# Fitting a minibinder to an Armatimonadota transcriptional repressor

How can one small protein satisfy a surface that is oily, acidic and basic in turn? This site on a transcriptional repressor from an Armatimonadota bacterium combines nonpolar helix faces, exposed tyrosines, an acidic loop and an arginine. The structures and binding changes described here are all a model's predictions, not experimental observations.

The target, possibly one domain of the repressor: MARHPEYVRMLGVLKDDGYRVTAPRRALLRALAETTEPLSVQELHAQVNPDYKPGDEESEEEINLVTVYRFANLLVEMGLVRRVEFGQGYYRYEREESQTGPHHHHIVCRQCNRVEDFHGCDLQGLTERLEGDTGFRIERHQLELYGVCPQCLENPAPDTRRTSGGRTVAVE

The starting binder, 77 residues long: MSEKEMKKEIKEMQKLLNKFAKIIVNNNFSQEEFEEMIDLYEKAMKLIKKAKKAKNLKELKKIKKELMEMIAEVLNR

Predicted starting complex, target first:
Amino acid sequence: MARHPEYVRMLGVLKDDGYRVTAPRRALLRALAETTEPLSVQELHAQVNPDYKPGDEESEEEINLVTVYRFANLLVEMGLVRRVEFGQGYYRYEREESQTGPHHHHIVCRQCNRVEDFHGCDLQGLTERLEGDTGFRIERHQLELYGVCPQCLENPAPDTRRTSGGRTVAVE
Amino acid sequence: MSEKEMKKEIKEMQKLLNKFAKIIVNNNFSQEEFEEMIDLYEKAMKLIKKAKKAKNLKELKKIKKELMEMIAEVLNR
């Protein structure tokens, strides 16, 4: 029976660090390994509670919301998952890429909030230089780039920097 | 008899917690609001655990009242 490689990797790290990996924790690891998009806690909760229906008062969560939230954040602390926030005011969660796969990072359009994934980031030279300069051991990185997507370049919106909540935001 | 009634009260508390969870997952909250809801839900879970250890119905109903007041506070937001 083949299991997702990222699930196997994350499970191994948890076990090696001495964590008990219960059935709820395995379900959450599978959801995070298999997803192709960053998921909010509510989306994670829905994926691991498929029989929990908003309109059915008698449906009950199998994996409670606190378990989902606390475990997702534990995985962030362990560097297995990262939190991303795309200017929407809440966090989403996605796995950190393994060394055997392409890293994927995000480009966010500051006008329409479209998100594009990219991979192939090579920051080794920069991280080695920074380790030499600061004395830190750098264990991971996260890259989000902000710009303007091709569609917004062709169809410029009014200057949103002046109308966002009555505040002016300078973008260089 | 009183043990059966205590089990009924605990089941009603669990139903209240389940309704609270539905409110959290079915509404749009800012991250700060969401984290507040998670903390309150965790406190509600602890009240139910405390109720399961209650020695008598009087103690249990006092804990249930505390739970109901907590959830009512959420509904006023």

Each step makes substitutions in the parent sequence, the best binder so far, and only improvements are carried forward. Because substitutions come in groups, explanations are inferences.

## The target's Leu65 patch and acidic loop

What does N18D+V25S+E35R do? Predicted binding is greatly reduced, with no reliable bound structure. Originally, binder Asn18 hydrogen-bonds to target Tyr52 and Ser59, Val25 covers target Leu65, and Glu35 bonds to target Tyr69. Aspartate may be repelled by the acidic loop, serine offers less nonpolar surface, and arginine may repel target Arg70.

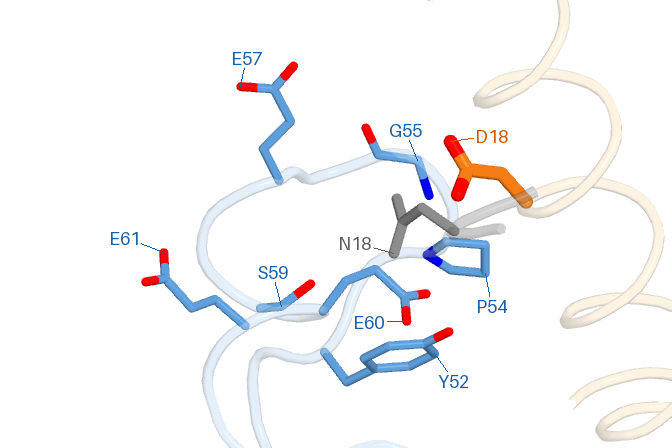
N18D near target Tyr52, Ser59 and Glu60, with the old side chain gray, the new one orange and target residues blue. The close-ups each come from a single predicted structure, whose polar contacts are dashed; the text counts only contacts that most of the models share.

How does K15Y+I24D+I38R fare? It is predicted to be very harmful, and the model cannot place the binder confidently. The parent's Ile24 and Ile38 both rest on target Leu65, and Ile38 also meets target Tyr69, so charges probably suit this oily patch poorly. Binder Lys15 only grazed the target.

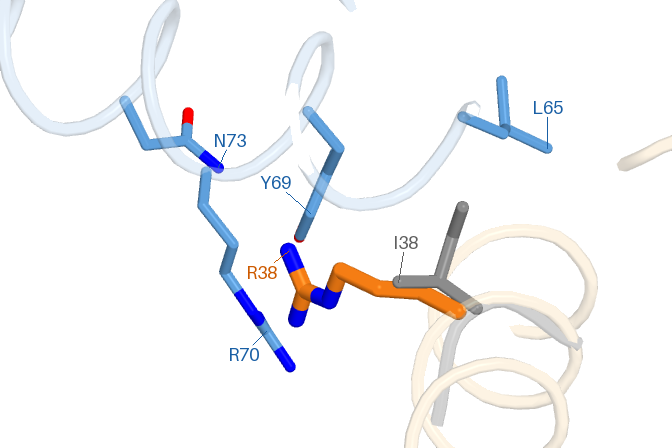
I38R, overlaid on the parent's pose, near target Leu65, Tyr69 and Arg70.

What follows from I24V+V25K+Y41N? The combination is expected to reduce affinity. Binder Val24 still reaches target Leu65, but Lys25 and Asn41 do not, and the old Tyr41 hydrogen bond to target Glu61 disappears. Thinner coverage of the leucine may contribute.

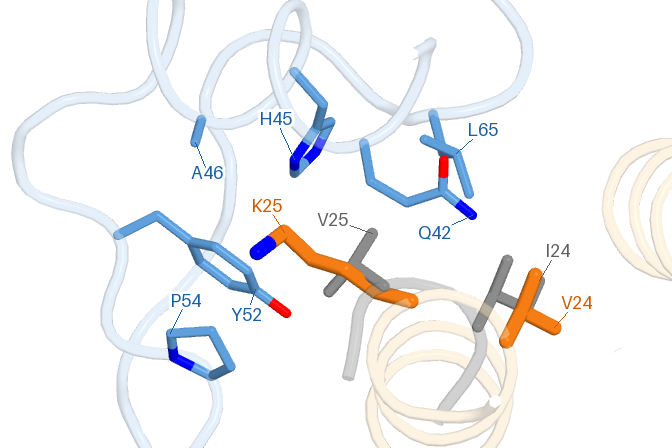
V25K and I24V near target Gln42, His45 and Leu65.

And N18V+I24K+I38Y? Predicted binding is sharply reduced, and no convincing complex emerges. Valine cannot make the side-chain hydrogen bonds of binder Asn18, while lysine and the bulkier tyrosine may fit target Leu65 less well than the isoleucines did.

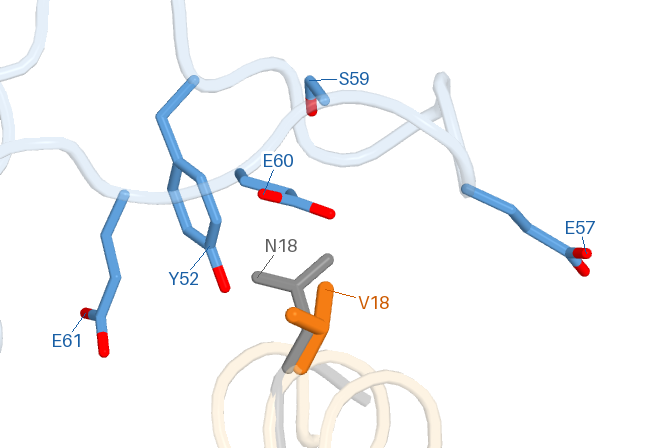
N18V, overlaid on the parent's pose, near target Tyr52, Ser59 and Glu60.

What comes of V25L+S30P+E42Q? Predicted binding is improved, making this the parent sequence. Binder Leu25 keeps valine's contacts with target Gln42, His45 and Leu65 and extends to Tyr52 and Pro54, plausibly filling the space better. Binder Pro30 stays peripheral, while the binder's new Gln42 trades a salt bridge with target Arg70 for a hydrogen bond.

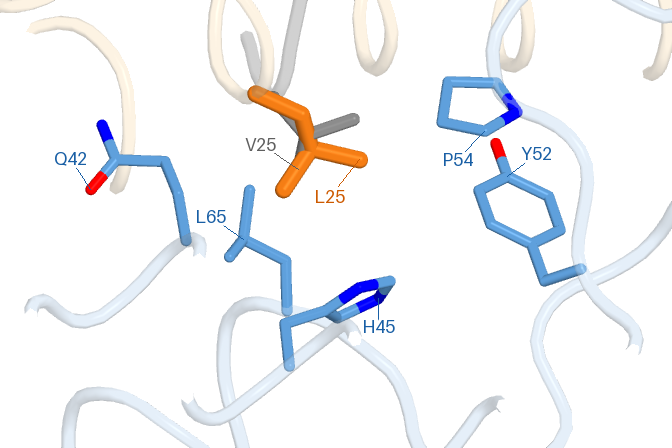
V25L among target Gln42, His45, Tyr52, Pro54 and Leu65.

Where does N18R+K22Q+Q42E lead? It is expected to enhance affinity and becomes the parent sequence. Binder Arg18 gives up asparagine's hydrogen bonds to the loop backbone and lies against target Glu57, where positive charge should be welcome. Binder Gln22 keeps lysine's contact with target Pro54, and Glu42 restores the salt bridge to target Arg70.

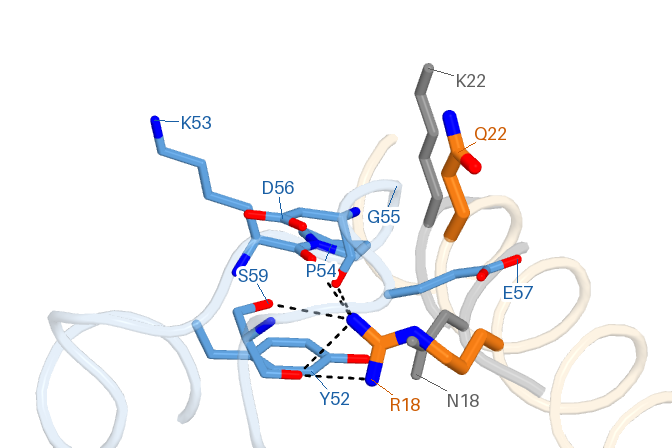
N18R and K22Q beside target Pro54, Asp56, Glu57 and Ser59.

What happens with L25K+P30S+Y41G? Predicted binding is heavily reduced, leaving the binder's placement uncertain. Lysine brings charge to the largely nonpolar spot that binder Leu25 filled. Glycine removes the ring resting on target Val66 and may loosen the helix, while Ser30 merely restores the starting residue.

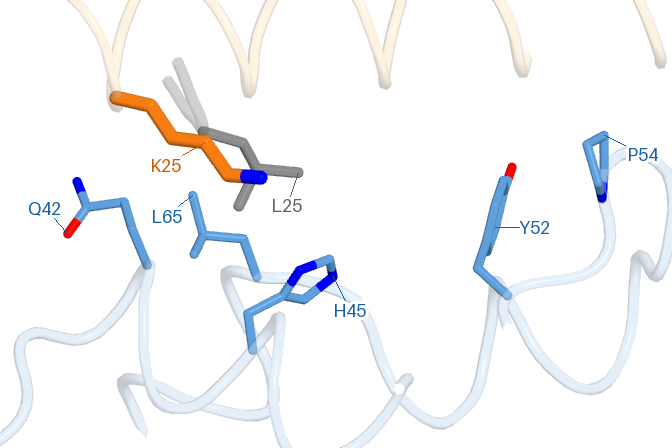
L25K near target Gln42, His45, Pro54 and Leu65.

## The binder's connecting loop and its flanks

What is the effect of R18F+F29E+F34L? It is predicted to be very harmful. The binder shifts, with Phe18 meeting target Tyr52, Pro54 and Leu65 instead of Glu57. Binder Glu29 gains a backbone hydrogen bond to target Tyr91, but Leu34 loses target Val41 and Ile24 leaves target Leu65. The new contacts apparently do not compensate.

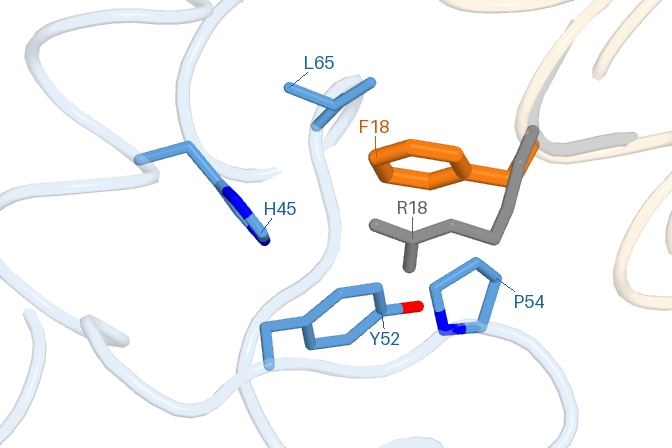
R18F near target Tyr52, Pro54 and Leu65, with the old binder overlaid on the new pose.

What about A21D+N28K+P30R? Predicted binding is reduced. Binder Asp21 gains a hydrogen bond to target Tyr52 but sits near target Glu61, where like charges may repel. Binder Lys28 largely loses asparagine's contact with target Tyr90, and Arg30 only skims the surface.

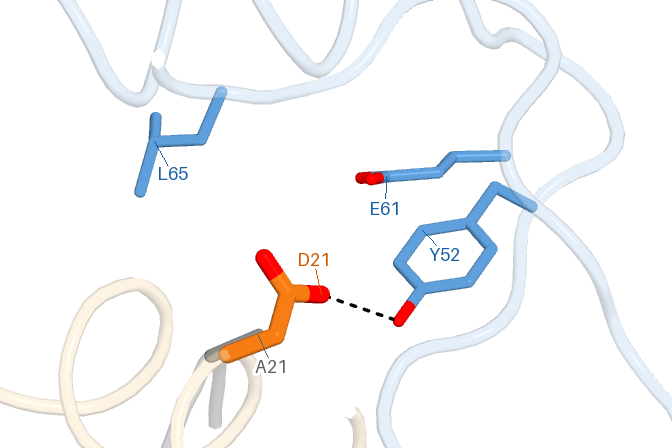
A21D near target Tyr52, Glu61 and Leu65.

How does R18K+A21I+N28F compare? It is expected to reduce affinity substantially. Binder Lys18 and Phe28 keep the contacts with target Glu57 and Tyr90, respectively, and Ile21 reaches target Leu65. The binder shifts, but these contacts do not explain the loss.

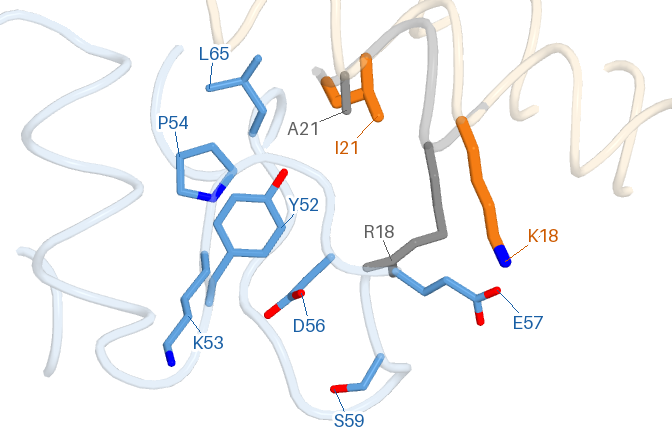
R18K and A21I near target Tyr52, Glu57 and Leu65.

What does R18M+F29Y+Q31Y bring? Predicted binding is greatly reduced. Binder Met18 leaves target Glu57 for Pro54 and Gly55, and Tyr29 remains marginal. Binder Tyr31 reaches target Tyr69 and Arg83 but forfeits glutamine's hydrogen bonds to the backbone of target Gly89 and Tyr91, which may have steadied this edge.

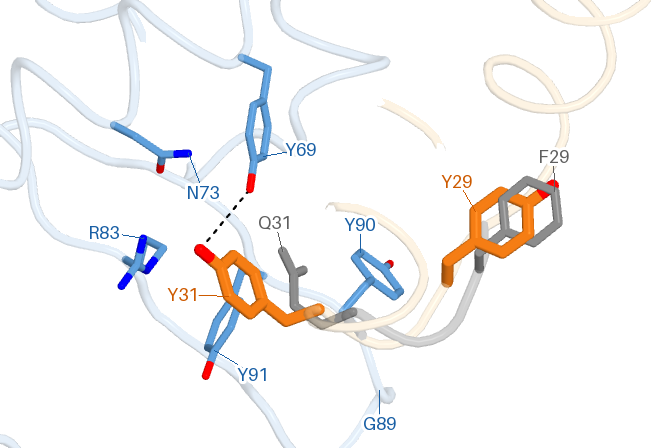
Q31Y and F29Y near target Tyr69, Arg83, Gly89 and Tyr91.

How does the complex respond to R18H+L25Q+E35V? The step is predicted to be strongly harmful. Binder His18 misses target Glu57, and Val35 cannot hydrogen-bond to target Tyr69 as glutamate did. Binder Gln25 bonds to target His45 but abandons Pro54 and Leu65, probably a poor trade for leucine's broad coverage.

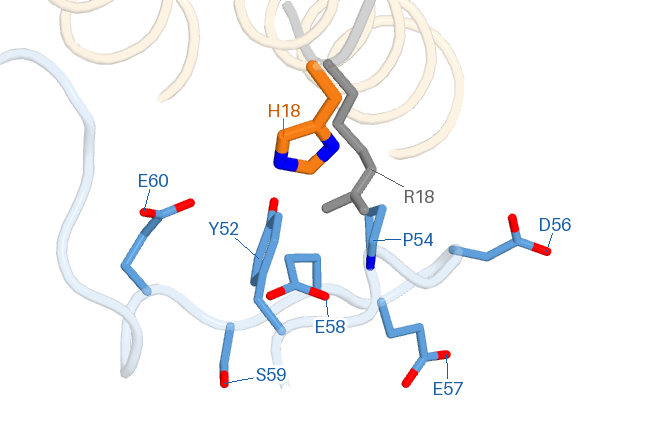
R18H near target Tyr52, Asp56 and Glu57.

## The binder's second helix and its neighbors

What results from F29I+Y41Q+M45V? Predicted binding is much reduced. Binder Gln41 still touches target Val66 and Ile29 remains peripheral, but Val45 falls short of methionine's contacts with target Asn64 and Val66. Binder Arg18 also loses target Glu57, so the cost may be spread across the interface.

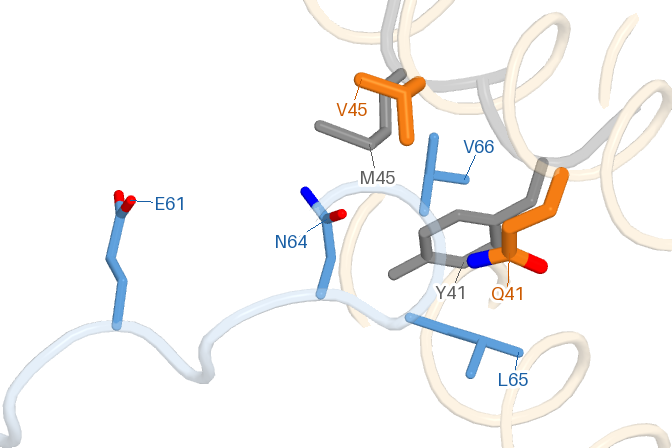
Y41Q and M45V near target Asn64, Leu65 and Val66.

And N28E+Q31L+Y41R? This step is expected to reduce affinity considerably. Binder Glu28 lets go of target Tyr90, while Leu31 lies against target Gly89 and Tyr91 without glutamine's hydrogen bonds. Binder Arg41 keeps contact with target Val66, though charge may suit that nonpolar neighbor poorly.

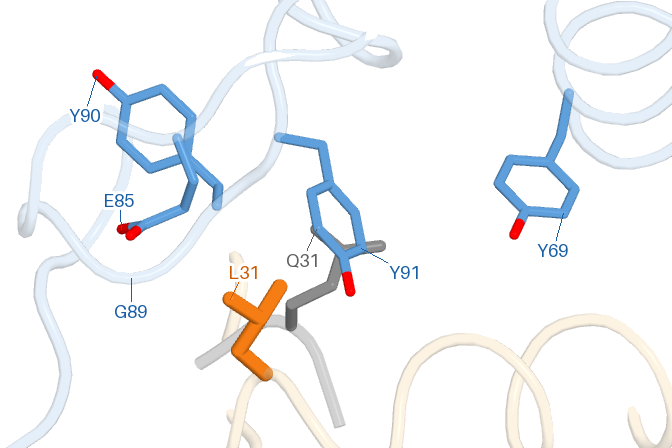
Q31L near target Glu85, Gly89, Tyr90 and Tyr91.

What does I24Y+L25Q+N28F change? Predicted binding is severely reduced, without a dependable bound arrangement. The parent's Ile24 and Leu25 share target Leu65, and a bulky ring beside a polar amide may disrupt that fit. Any effect of binder Phe28, replacing the asparagine beside target Tyr90, cannot be separated out.

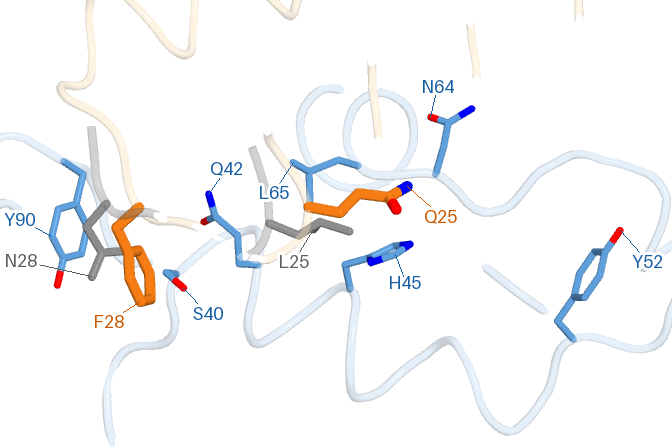
L25Q and N28F near target Gln42, His45, Leu65 and Tyr90.

How does R18L+Q31I+F34I turn out? It is predicted to be highly harmful, and the binder moves. Binder Leu18 only brushes the acidic loop, and Ile31 keeps the backbone bond to target Gly89 but loses the bond to Tyr91. Binder Ile34 retains target Tyr69 but loses Val41, perhaps for lack of reach.

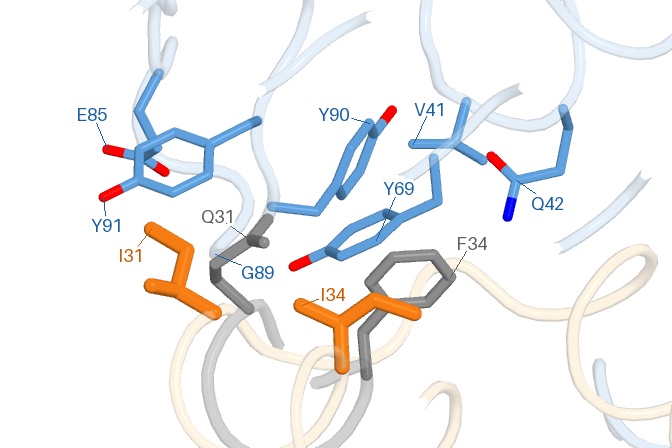
Q31I and F34I near target Val41, Tyr69, Gly89 and Tyr91.

What happens with K19R+A21Q+F34M? Predicted binding is improved, and this becomes the parent sequence. Where alanine hardly made contact, binder Gln21 hydrogen-bonds to target Tyr52 and Glu61 without aspartate's negative charge. Flexible binder Met34 preserves phenylalanine's contacts with target Val41 and Tyr69, while Arg19 has no lasting partner. Binder Glu35 gains a salt bridge to target Arg70, although Gln31 loses its bond to target Tyr91.

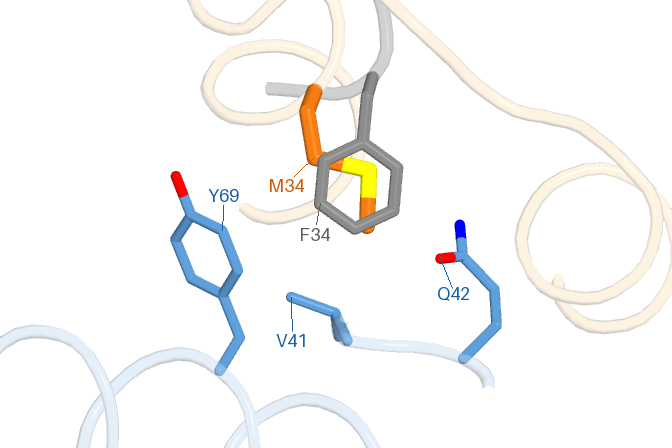
F34M near target Val41, Gln42 and Tyr69.

What comes of N28D+D39N+E42L? It is expected to reduce affinity markedly. Binder Asp28 stays against target Tyr90, but Asn39 makes only a hydrogen bond with target Arg70, and Leu42 scarcely touches target Arg70 or Val66. Losing the salt bridges at these positions is a likely cause.

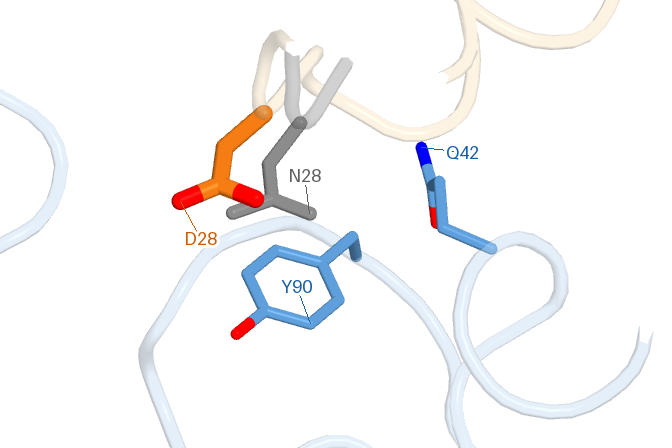
N28D near target Gln42 and Tyr90.

## The whole interface

The best design is the one produced by K19R+A21Q+F34M. Its predicted binding is greatly improved over the start, and its interface is modelled confidently.

Its sequence: MSEKEMKKEIKEMQKLLRRFQQIILNNNFPQEEMEEMIDLYEKAMKLIKKAKKAKNLKELKKIKKELMEMIAEVLNR

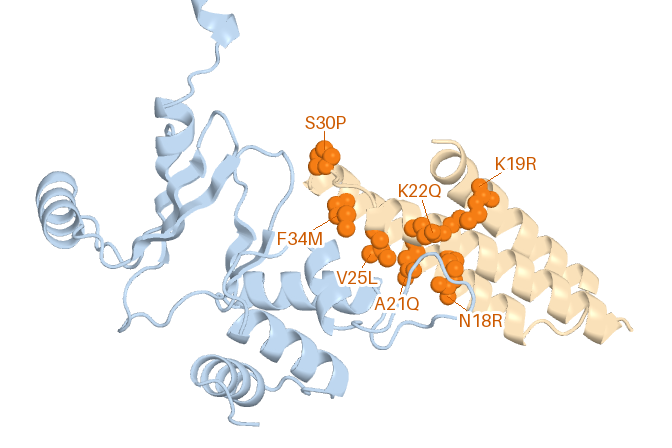
The final complex, with the target pale blue, the binder pale orange and side chains that differ from the start as orange spheres.

What does this target want from a binder? The predictions favor a nonpolar core: binder Ile24, Leu25 and Ile38 around target Leu65, Met34 spanning target Val41 and Tyr69, and Tyr41 and Met45 along target Val66 and Asn64.

Around that core, they favor matched polar groups. Binder Arg18 faces the acidic loop, Gln21 bonds to target Tyr52 and Glu61, Asn28 and Gln31 meet target Tyr90 and Tyr91, and acids at binder positions 35, 39 and 42 pair with target Arg70.

They disfavor charged or polar replacements around target Leu65, acids facing the acidic loop, shorter branched side chains at binder position 34, and removing several acidic partners of target Arg70 together. Each preference rests on grouped substitutions, so no single one is established alone.